# Changing a minibinder against a bacterial PTS sugar transporter subunit IIA

Target, PTS sugar transporter subunit IIA: MRLNEYLRADLVLTGLDAGDRNGVIDALAEHLTGSGVVADARGAARALLKREQAFTTAMGHGMALPHATLPGLERAVLMVALAARPIQFGPDETDPVRIFFVLLSPPGREGEHIKLLARICRLVRHPGFVDELSAAGDGVEVVRVIRRVDEQHV

Starting binder: NEEELENYSEEEIKKWEIIFQVALIVLRRYSKDSKEYKEVFDFIIDLIESSDSPRQLVEALEKENRPGYEFLKELLKEAKQ

The two are predicted to dock like this:
């Protein structure tokens, strides 16, 4: 499974500034709505928060993978957010999050959904990936970094 | 199959989420520099990417007996809580 067809520069939010988990989730949902891929910001935020409350997606190394099923989508939506400052997103105060990979999928696409999540987790382990993402200055550069690393993993 | 909806039961979907939770637990503990944790994470991720069903995935994990993989079964129990 490759990420290339899901990557869009307008689905990258740089300079995310929020005080806590709920603020992050609200900002993510607002960006998705402002980009036109999600119709209902409240619905998206509720879905992401409900999933995050069940089991944190903070994965260590400054990263988290908020995800949910959201009715009304025609296909999976991948968003990337870079925080201006590290944010306490998960329960571990020693592992603040700077990079968010956000995945929303329509109901009935659960196999695709989990395989996309697994692909993202694989990229996280690629040497230099987290550092290169942290240094990216805009959405075009973020997409370029992700696409390059994704093409290297078969 | 991207044009067709998948038909998994709620119980089967939950199994995928549990296995993914195990992967997240392993990834969070990766900073401990254990070679065995790295190998288990890669195994789980490979299995998710290649699996055609949640049942095949759970069966493969439960049958794993390689030395150093014993903690995987404990993580599966923990993730179910």
């Amino acid at each position: 499974m490759r990420l290339n067809e899901y990557l869009r520069a307008d689905l990258v939010l740089t300079g995310l500034d929020a005080g806590d988990r709920n603020g992050v989730i609200d900002a993510l949902a607002e960006h998705l709505t402002g980009s036109g891929v999600v119709a209902d910001a409240r619905g998206a935020a509720r879905a992401l928060l409900k999933r995050e409350q069940a089991f944190t997606t903070a994965m260590g190394h400054g990263m988290a993978l908020p995800h949910a099923t959201l009715p009304g989508l025609e296909r999976a939506v991948l968003m990337v957010a870079l925080a201006a400052r590290p944010i306490q997103f998960g329960p571990d105060e020693t592992d603040p999050v700077r990079i968010f990979f956000v995945l929303l999928s329509p109901p009935g696409r659960e196999g695709e959904h989990i395989k996309l999540l697994a692909r993202i987790c694989r990229l996280v382990r690629h040497p230099g990936f987290v550092d290169e993402l942290s240094a990216a200055g805009d959405g075009v550069e973020v997409v370029r970094v992700i696409r390059r690393v994704d093409e290297q993993h078969v | 199959n991207e044009e067709e909806l998948e038909n998994y039961s709620e119980e089967e979907i939950k199994k995928w989420e549990i296995i993914f939770q195990v992967a997240l637990i392993v990834l969070r503990r990766y900073s401990k520099d254990s070679k065995e944790y790295k190998e288990v994470f890669d195994f789980i991720i490979d299995l998710i990417e290649s699996s055609d069903s949640p049942r095949q995935l759970v069966e493969a994990l439960e049958k794993e007996n390689r030395p150093g993989y014993e903690f995987l079964k404990e993580l599966l129990k923990e993730a179910k809580q």

All structures and effects on binding described here are computed predictions, not measurements.

## Variant 1

The binder's glutamine 21, which rests against target Phe55, changes to tryptophan. The modelled interaction is about as strong as before, so the starting design remains the reference, the best design so far. Trp21 reaches target Arg51 and Ala54 as well as Phe55, but covering more surface here apparently adds little.

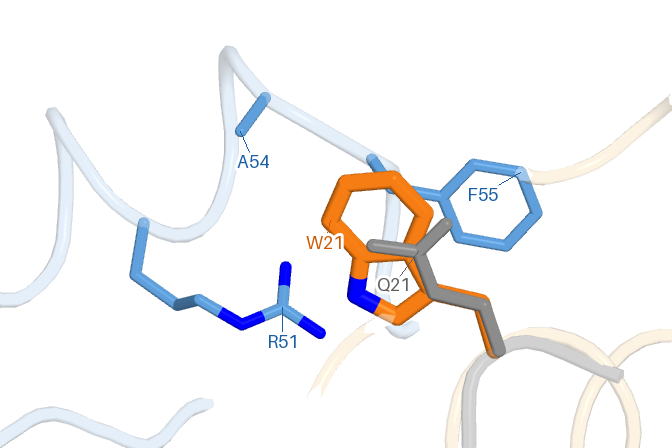
Glutamine 21 (gray) to tryptophan (orange), with target Arg51, Ala54 and Phe55 (blue). These views use one predicted model apiece and draw its polar contacts as dashes; the text follows the consensus of the predictions, so the two can differ.

## Variant 2

The same glutamine 21, beside target Phe55, changes to asparagine. The calculation favors this variant, and it becomes the reference. Asn21 keeps the Phe55 contact and adds a hydrogen bond to target Arg51. Being one carbon shorter probably places its amide better, although binder Glu6 loses hydrogen bonds elsewhere.

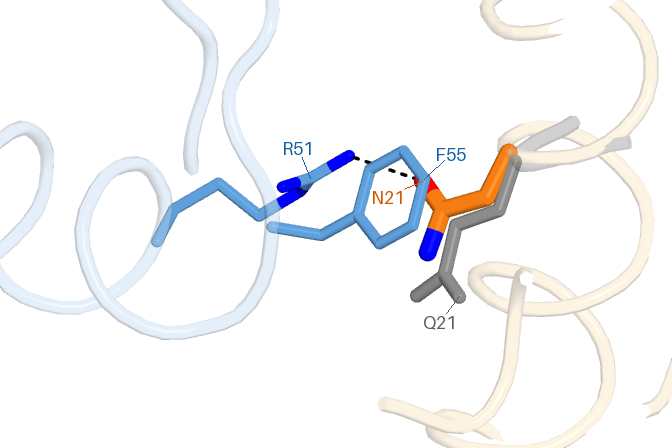
Glutamine 21 to asparagine, with target Arg51 and Phe55.

## Variant 3

This variant changes glutamate 17 to lysine and glutamine 81 to tyrosine. Glu17 forms a salt bridge with target Arg51, while Gln81 grazes target Ala54 and Phe55. The modelled interaction gets stronger, and both changes join Asn21 in the reference. Neither new residue holds a consistent target contact, so the contacts do not explain the gain, and neither change can be credited alone.

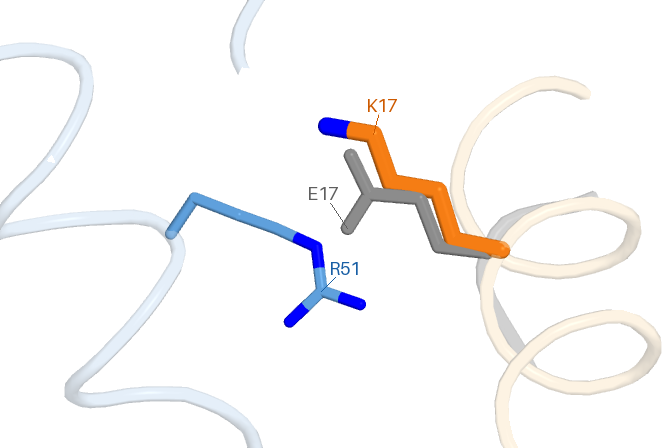
Glutamate 17 to lysine, with target Arg51.

## Variant 4

In the binder's second helix, phenylalanine 41, lying against target Cys121 and Arg125, changes to histidine. This is strongly disfavored by the calculation and is dropped. His41 keeps only the Arg125 contact. A smaller, more polar ring probably covers the cysteine poorly.

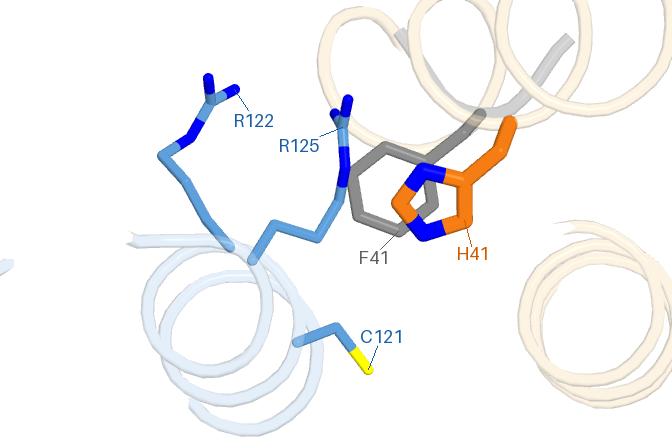
Phenylalanine 41 to histidine, with target Cys121, Arg122 and Arg125.

## Variant 5

Glutamate 3 to phenylalanine accompanies phenylalanine 41 to histidine. Glu3 has no regular target partner, whereas Phe41 covers target Cys121 and Arg125. By the model, this variant is much less likely to bind, and the reference stands. Phe3 meets target Gly111, Glu112 and Lys115, and His41 hydrogen-bonds to Arg125. These additions seem unable to replace the lost hydrophobic packing.

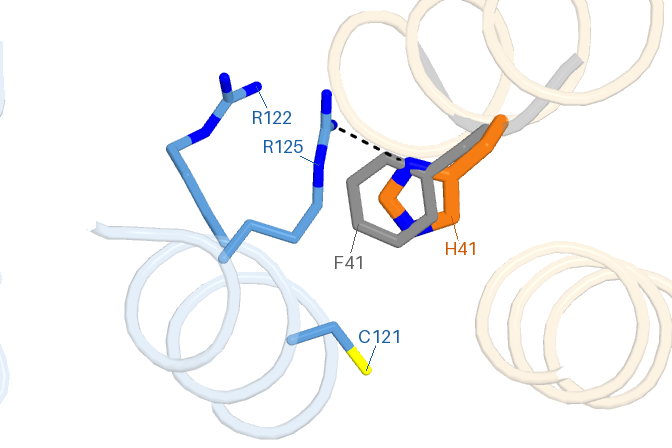
Phenylalanine 41 to histidine, near target Cys121, Arg122 and Arg125.

## Variant 6

The changes are leucine 5 to glutamate and tryptophan 16 to phenylalanine. Leu5 touches target Gly108, and Trp16, on the first helix, spans target Glu110, His113 and Ile114. The pair is computed to be unfavorable and is not kept. Glu5 only brushes Gly108, and the smaller Phe16 misses His113. Either loss could be responsible.

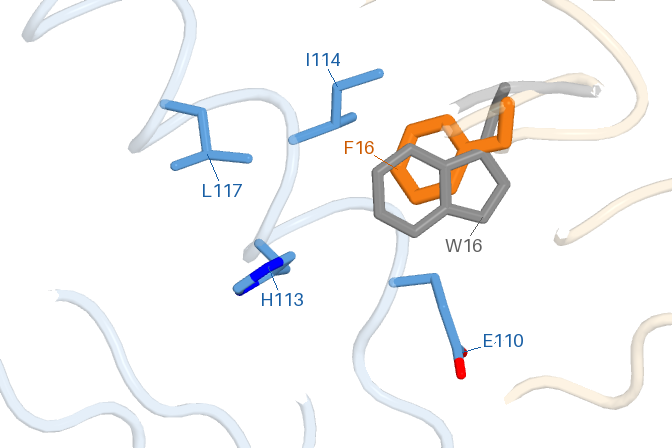
Tryptophan 16 to phenylalanine, with target Glu110, His113, Ile114 and Leu117.

## Variant 7

Tyrosine 30, a binder loop residue without a lasting target contact, changes to aspartate. The calculation is essentially indifferent, leaving the reference in place. Asp30 forms a salt bridge with target Arg125, whose benefit may be offset by the cost of stripping water from both charges.

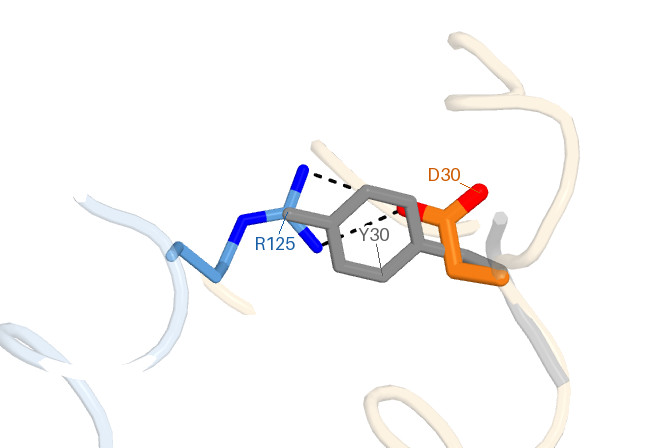
Tyrosine 30 to aspartate, with target Arg125.

## Variant 8

Glutamate 6 to arginine is paired with phenylalanine 20 to leucine. Glu6, in a loop, hydrogen-bonds to the target backbone at Gly108, Glu110 and Gly111. Phe20, on the first helix, sits among target Leu65, His67, Leu117 and Cys121. The modelled interaction gets weaker, so neither is kept. Arg6 merely skims Gly108, and Leu20 retains only Leu117. Lost hydrogen bonds and looser packing may both contribute.

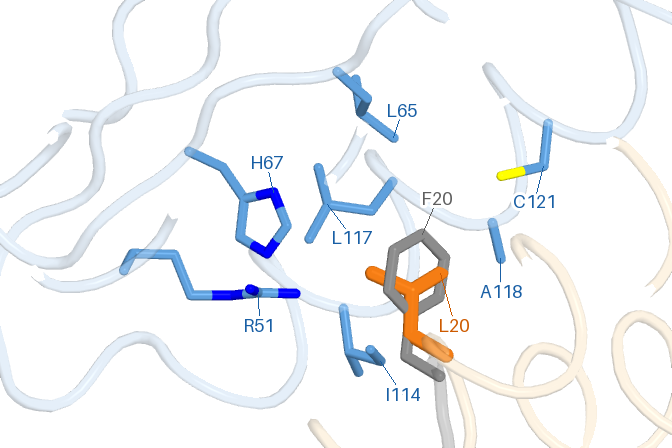
Phenylalanine 20 to leucine, with target Leu65, His67, Leu117 and Cys121.

## Variant 9

Here glutamate 3 changes to phenylalanine and leucine 27 to methionine. Glu3 has no settled target contact, while Leu27 touches target Met59, Cys121 and Arg125. Predicted binding is about unchanged, and the reference stays. Phe3 finds target Arg109 and Glu112, and Met27 trades Arg125 for target Val124, suggesting that this site accepts either hydrophobic chain.

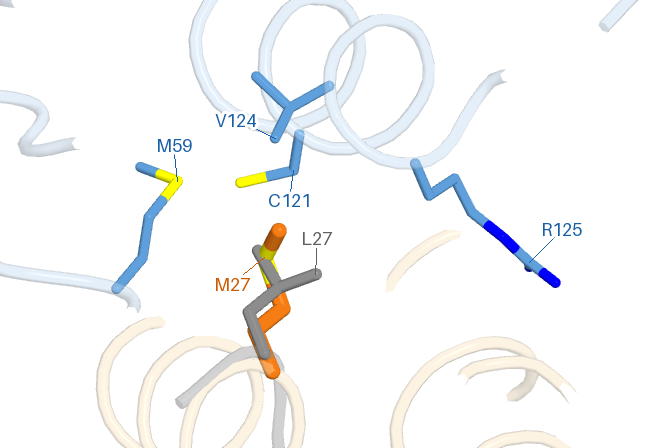
Leucine 27 to methionine, with target Met59, Cys121, Val124 and Arg125.

## Variant 10

This variant changes phenylalanine 20 to isoleucine and asparagine 21 back to glutamine. Phe20 contacts target Leu65, His67, Leu117 and Cys121, and Asn21 contacts target Arg51 and Phe55. The calculation heavily disfavors the pair, which is discarded. Ile20 reaches only target Ile114 and Leu117, and Gln21 lacks the Arg51 hydrogen bond. Variant 2 suggests that the reversal explains part of the loss.

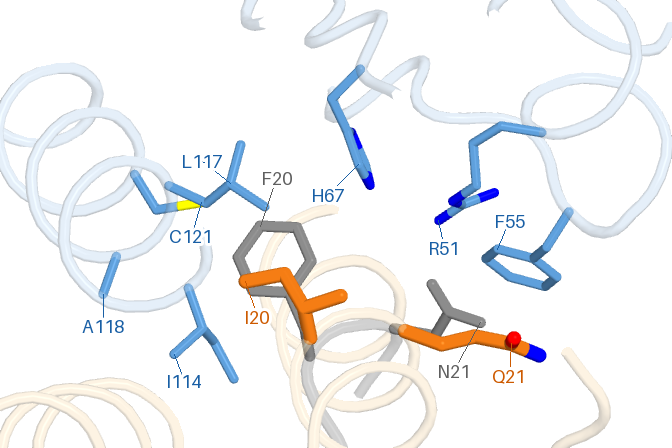
Phenylalanine 20 to isoleucine and asparagine 21 to glutamine, with target Arg51, Phe55, Ile114 and Leu117.

## Variant 11

Arginine 28 to lysine comes with glutamate 49 to aspartate. Arg28 lies along target Ala58 and Met59, sharing a backbone hydrogen bond with the latter, and Glu49 pairs with target Arg122. Binding becomes less likely, by the model, and the reference holds. Asp49 keeps its salt bridge, while Lys28 gains one with target Glu93 but loses Ala58 and the hydrogen bond. Both charges are preserved, so shape or reach probably matters.

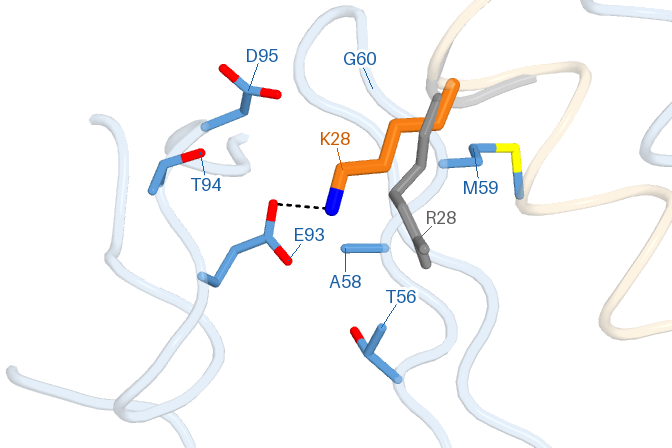
Arginine 28 to lysine, with target Ala58, Met59 and Glu93.

## Variant 12

Phenylalanine 20, bordered by target Leu65, His67, Leu117 and Cys121, changes to methionine. The change is computed to be unfavorable, so Phe20 stays. Met20 holds Leu117 and Cys121 but not Leu65 or His67. Leucine and isoleucine miss the same residues, suggesting that the site needs a broad, flat ring as well as hydrophobicity.

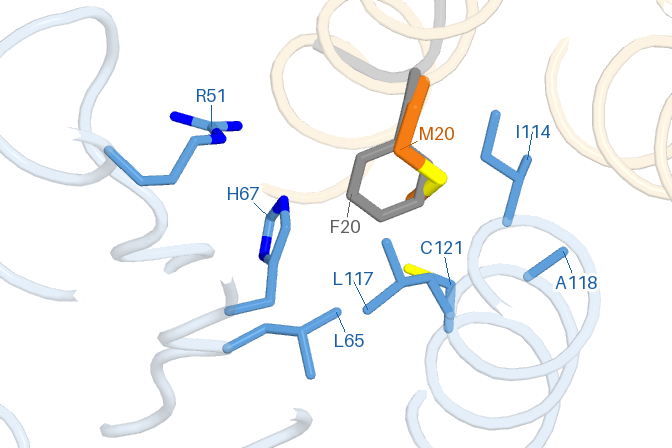
Phenylalanine 20 to methionine, with target Leu65, His67, Leu117 and Cys121.

## Variant 13

Isoleucine 13, a first-helix residue in glancing contact with target Glu110, changes to alanine. The modelled interaction gets far weaker, and the change is dropped. Ala13 rests against Glu110, so its own contacts do not explain this. However, binder Glu6 loses its backbone bond to target Gly108, and binder Tyr8 leaves Glu110. Ile13 may brace the loop that carries them.

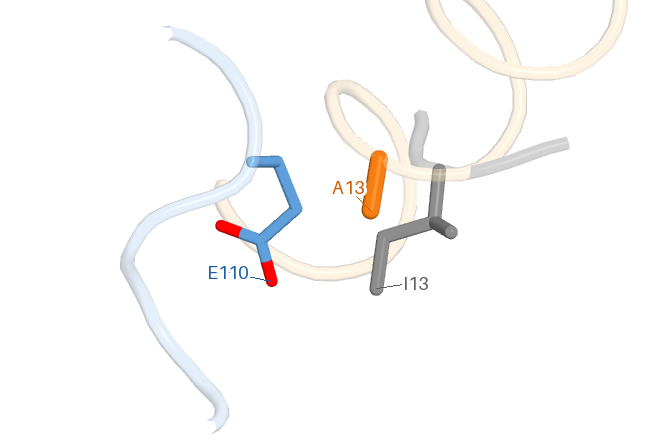
Isoleucine 13 to alanine, with target Glu110.

## Variant 14

The changes are tryptophan 16 to lysine and phenylalanine 41 to glutamate. Trp16 covers target Glu110, His113 and Ile114, and Phe41 covers target Cys121 and Arg125. This combination is computed to be highly unfavorable and is set aside. The model cannot place the binder reliably, so new contacts are unknown. Replacing both aromatic rings with charges plausibly removes too much hydrophobic surface.

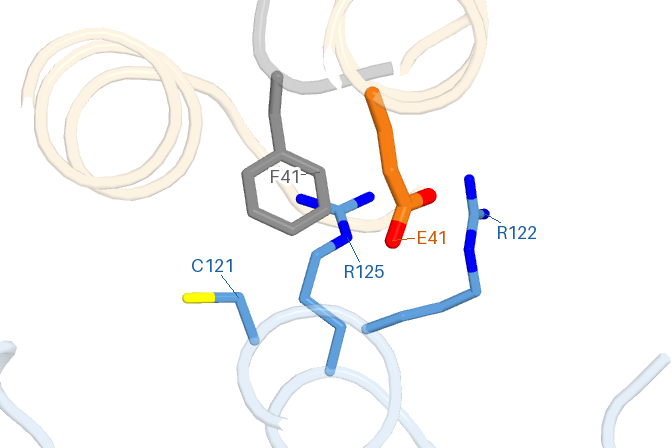
Phenylalanine 41 to glutamate, overlaid on the reference pose, with target Cys121, Arg122 and Arg125.

## Variant 15

Phenylalanine 41, next to target Cys121 and Arg125, changes to arginine. By the model, the binder is far less likely to bind, and Phe41 is retained. Arg41 loses Cys121 and brings a positive charge close to Arg125, and the binder shifts. Repulsion probably compounds the packing loss also seen with histidine.

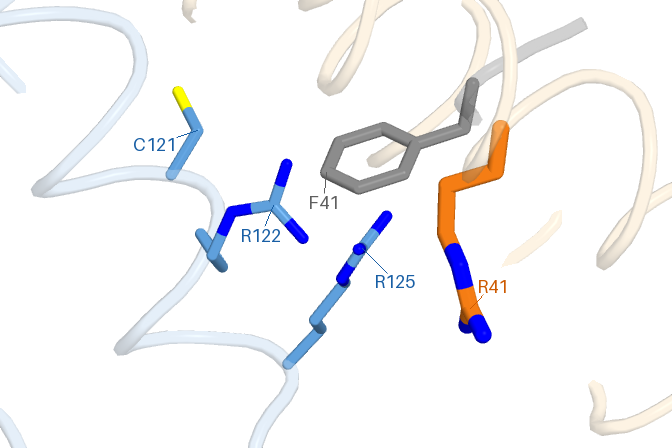
Phenylalanine 41 to arginine, with target Cys121, Arg122 and Arg125.

## Variant 16

Phenylalanine 20 to leucine is combined with alanine 79 to tryptophan. Phe20 meets target Leu65, His67, Leu117 and Cys121, while Ala79, on the fourth helix, has no stable target partner. The calculation strongly disfavors this variant, and the reference remains. Leu20 touches only target Ile114 and Leu117, and Trp79 finds no lasting partner. Losing the Phe20 ring probably contributes, though an indirect effect of Trp79 is possible.

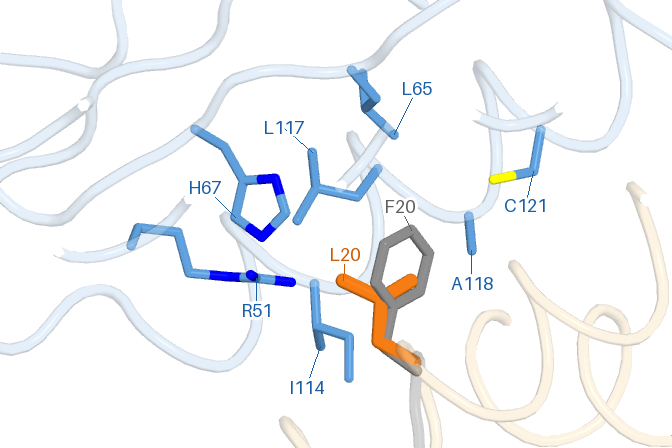
Phenylalanine 20 to leucine, with target Leu65, His67, Ile114, Leu117 and Cys121.

## Variant 17

In the binder's loops, leucine 5 changes to tryptophan and serine 51 to glutamate. Leu5 touches target Gly108, and the Ser51 backbone hydrogen-bonds to target Lys115. The modelled interaction weakens sharply, so neither is adopted. Trp5 lies against target Gly111 and Glu112, Glu51 scarcely reaches Lys115, and binder Glu6 loses its bond to Gly108. Disturbing either loop could account for the result.

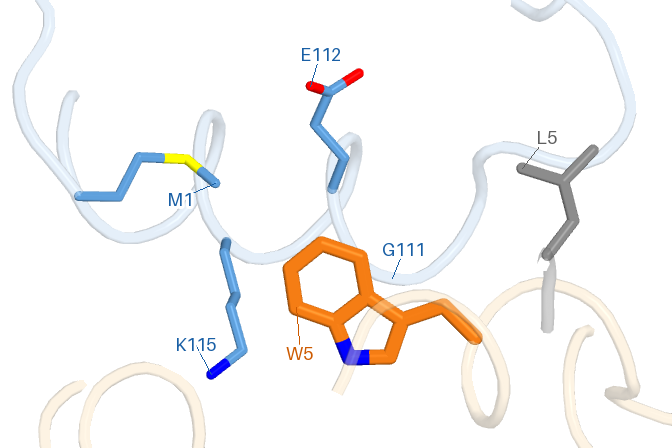
Leucine 5 to tryptophan, with the reference overlaid on the new pose near target Gly111, Glu112 and Lys115.

## Variant 18

Glutamate 6 to histidine accompanies serine 31 to tyrosine. Glu6 bonds to the target backbone at Gly108, Glu110 and Gly111, while Ser31 lacks a consistent target contact. The pair is computed to be very unfavorable and is not kept. Neither new residue engages the target steadily, and binder Trp16 loses target Glu110 and His113. As with arginine, the missing Glu6 hydrogen bonds are a likely cause, but position 6 is never changed alone.

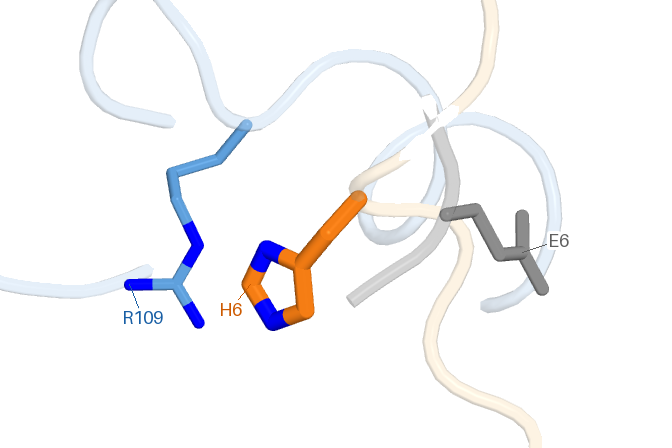
Glutamate 6 to histidine, with the reference overlaid on the new pose near target Arg109.

## What the predictions favor

The best design is variant 3, which the calculation strongly favors over the start. It carries glutamate 17 to lysine, glutamine 21 to asparagine and glutamine 81 to tyrosine.

Final binder: NEEELENYSEEEIKKWKIIFNVALIVLRRYSKDSKEYKEVFDFIIDLIESSDSPRQLVEALEKENRPGYEFLKELLKEAKY

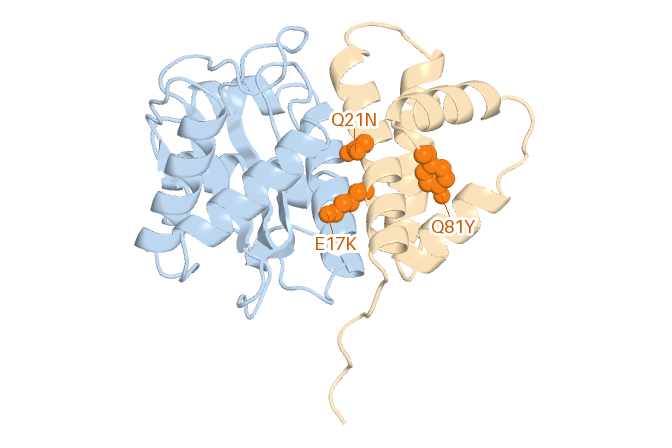
The final complex, with the target pale blue, the binder pale orange and the changed side chains as orange spheres.

The predictions favor aromatic binder residues along the target helix spanning Glu110 to Arg125. The evidence is clearest for Phe20 and Phe41, which both meet target Cys121, while support for Trp16 comes only from paired changes. At binder position 21, a short amide that hydrogen-bonds to target Arg51 is preferred. The model also favors keeping the bulky Ile13 and probably the binder's Glu6 loop against the target backbone.

Binder Leu24, Ile25, Leu27 and Arg28 cover the target stretch from Phe55 to Met59. Binder Ile45 and Ile48 meet target Ala118, and binder Asp46 and Glu49 pair with target Arg122. None of these is tested alone.

The calculations argue against nonaromatic residues at binder position 20, polar or charged ones at 41, and alanine at 13. A new salt bridge or an extra aromatic contact does not by itself ensure stronger predicted binding.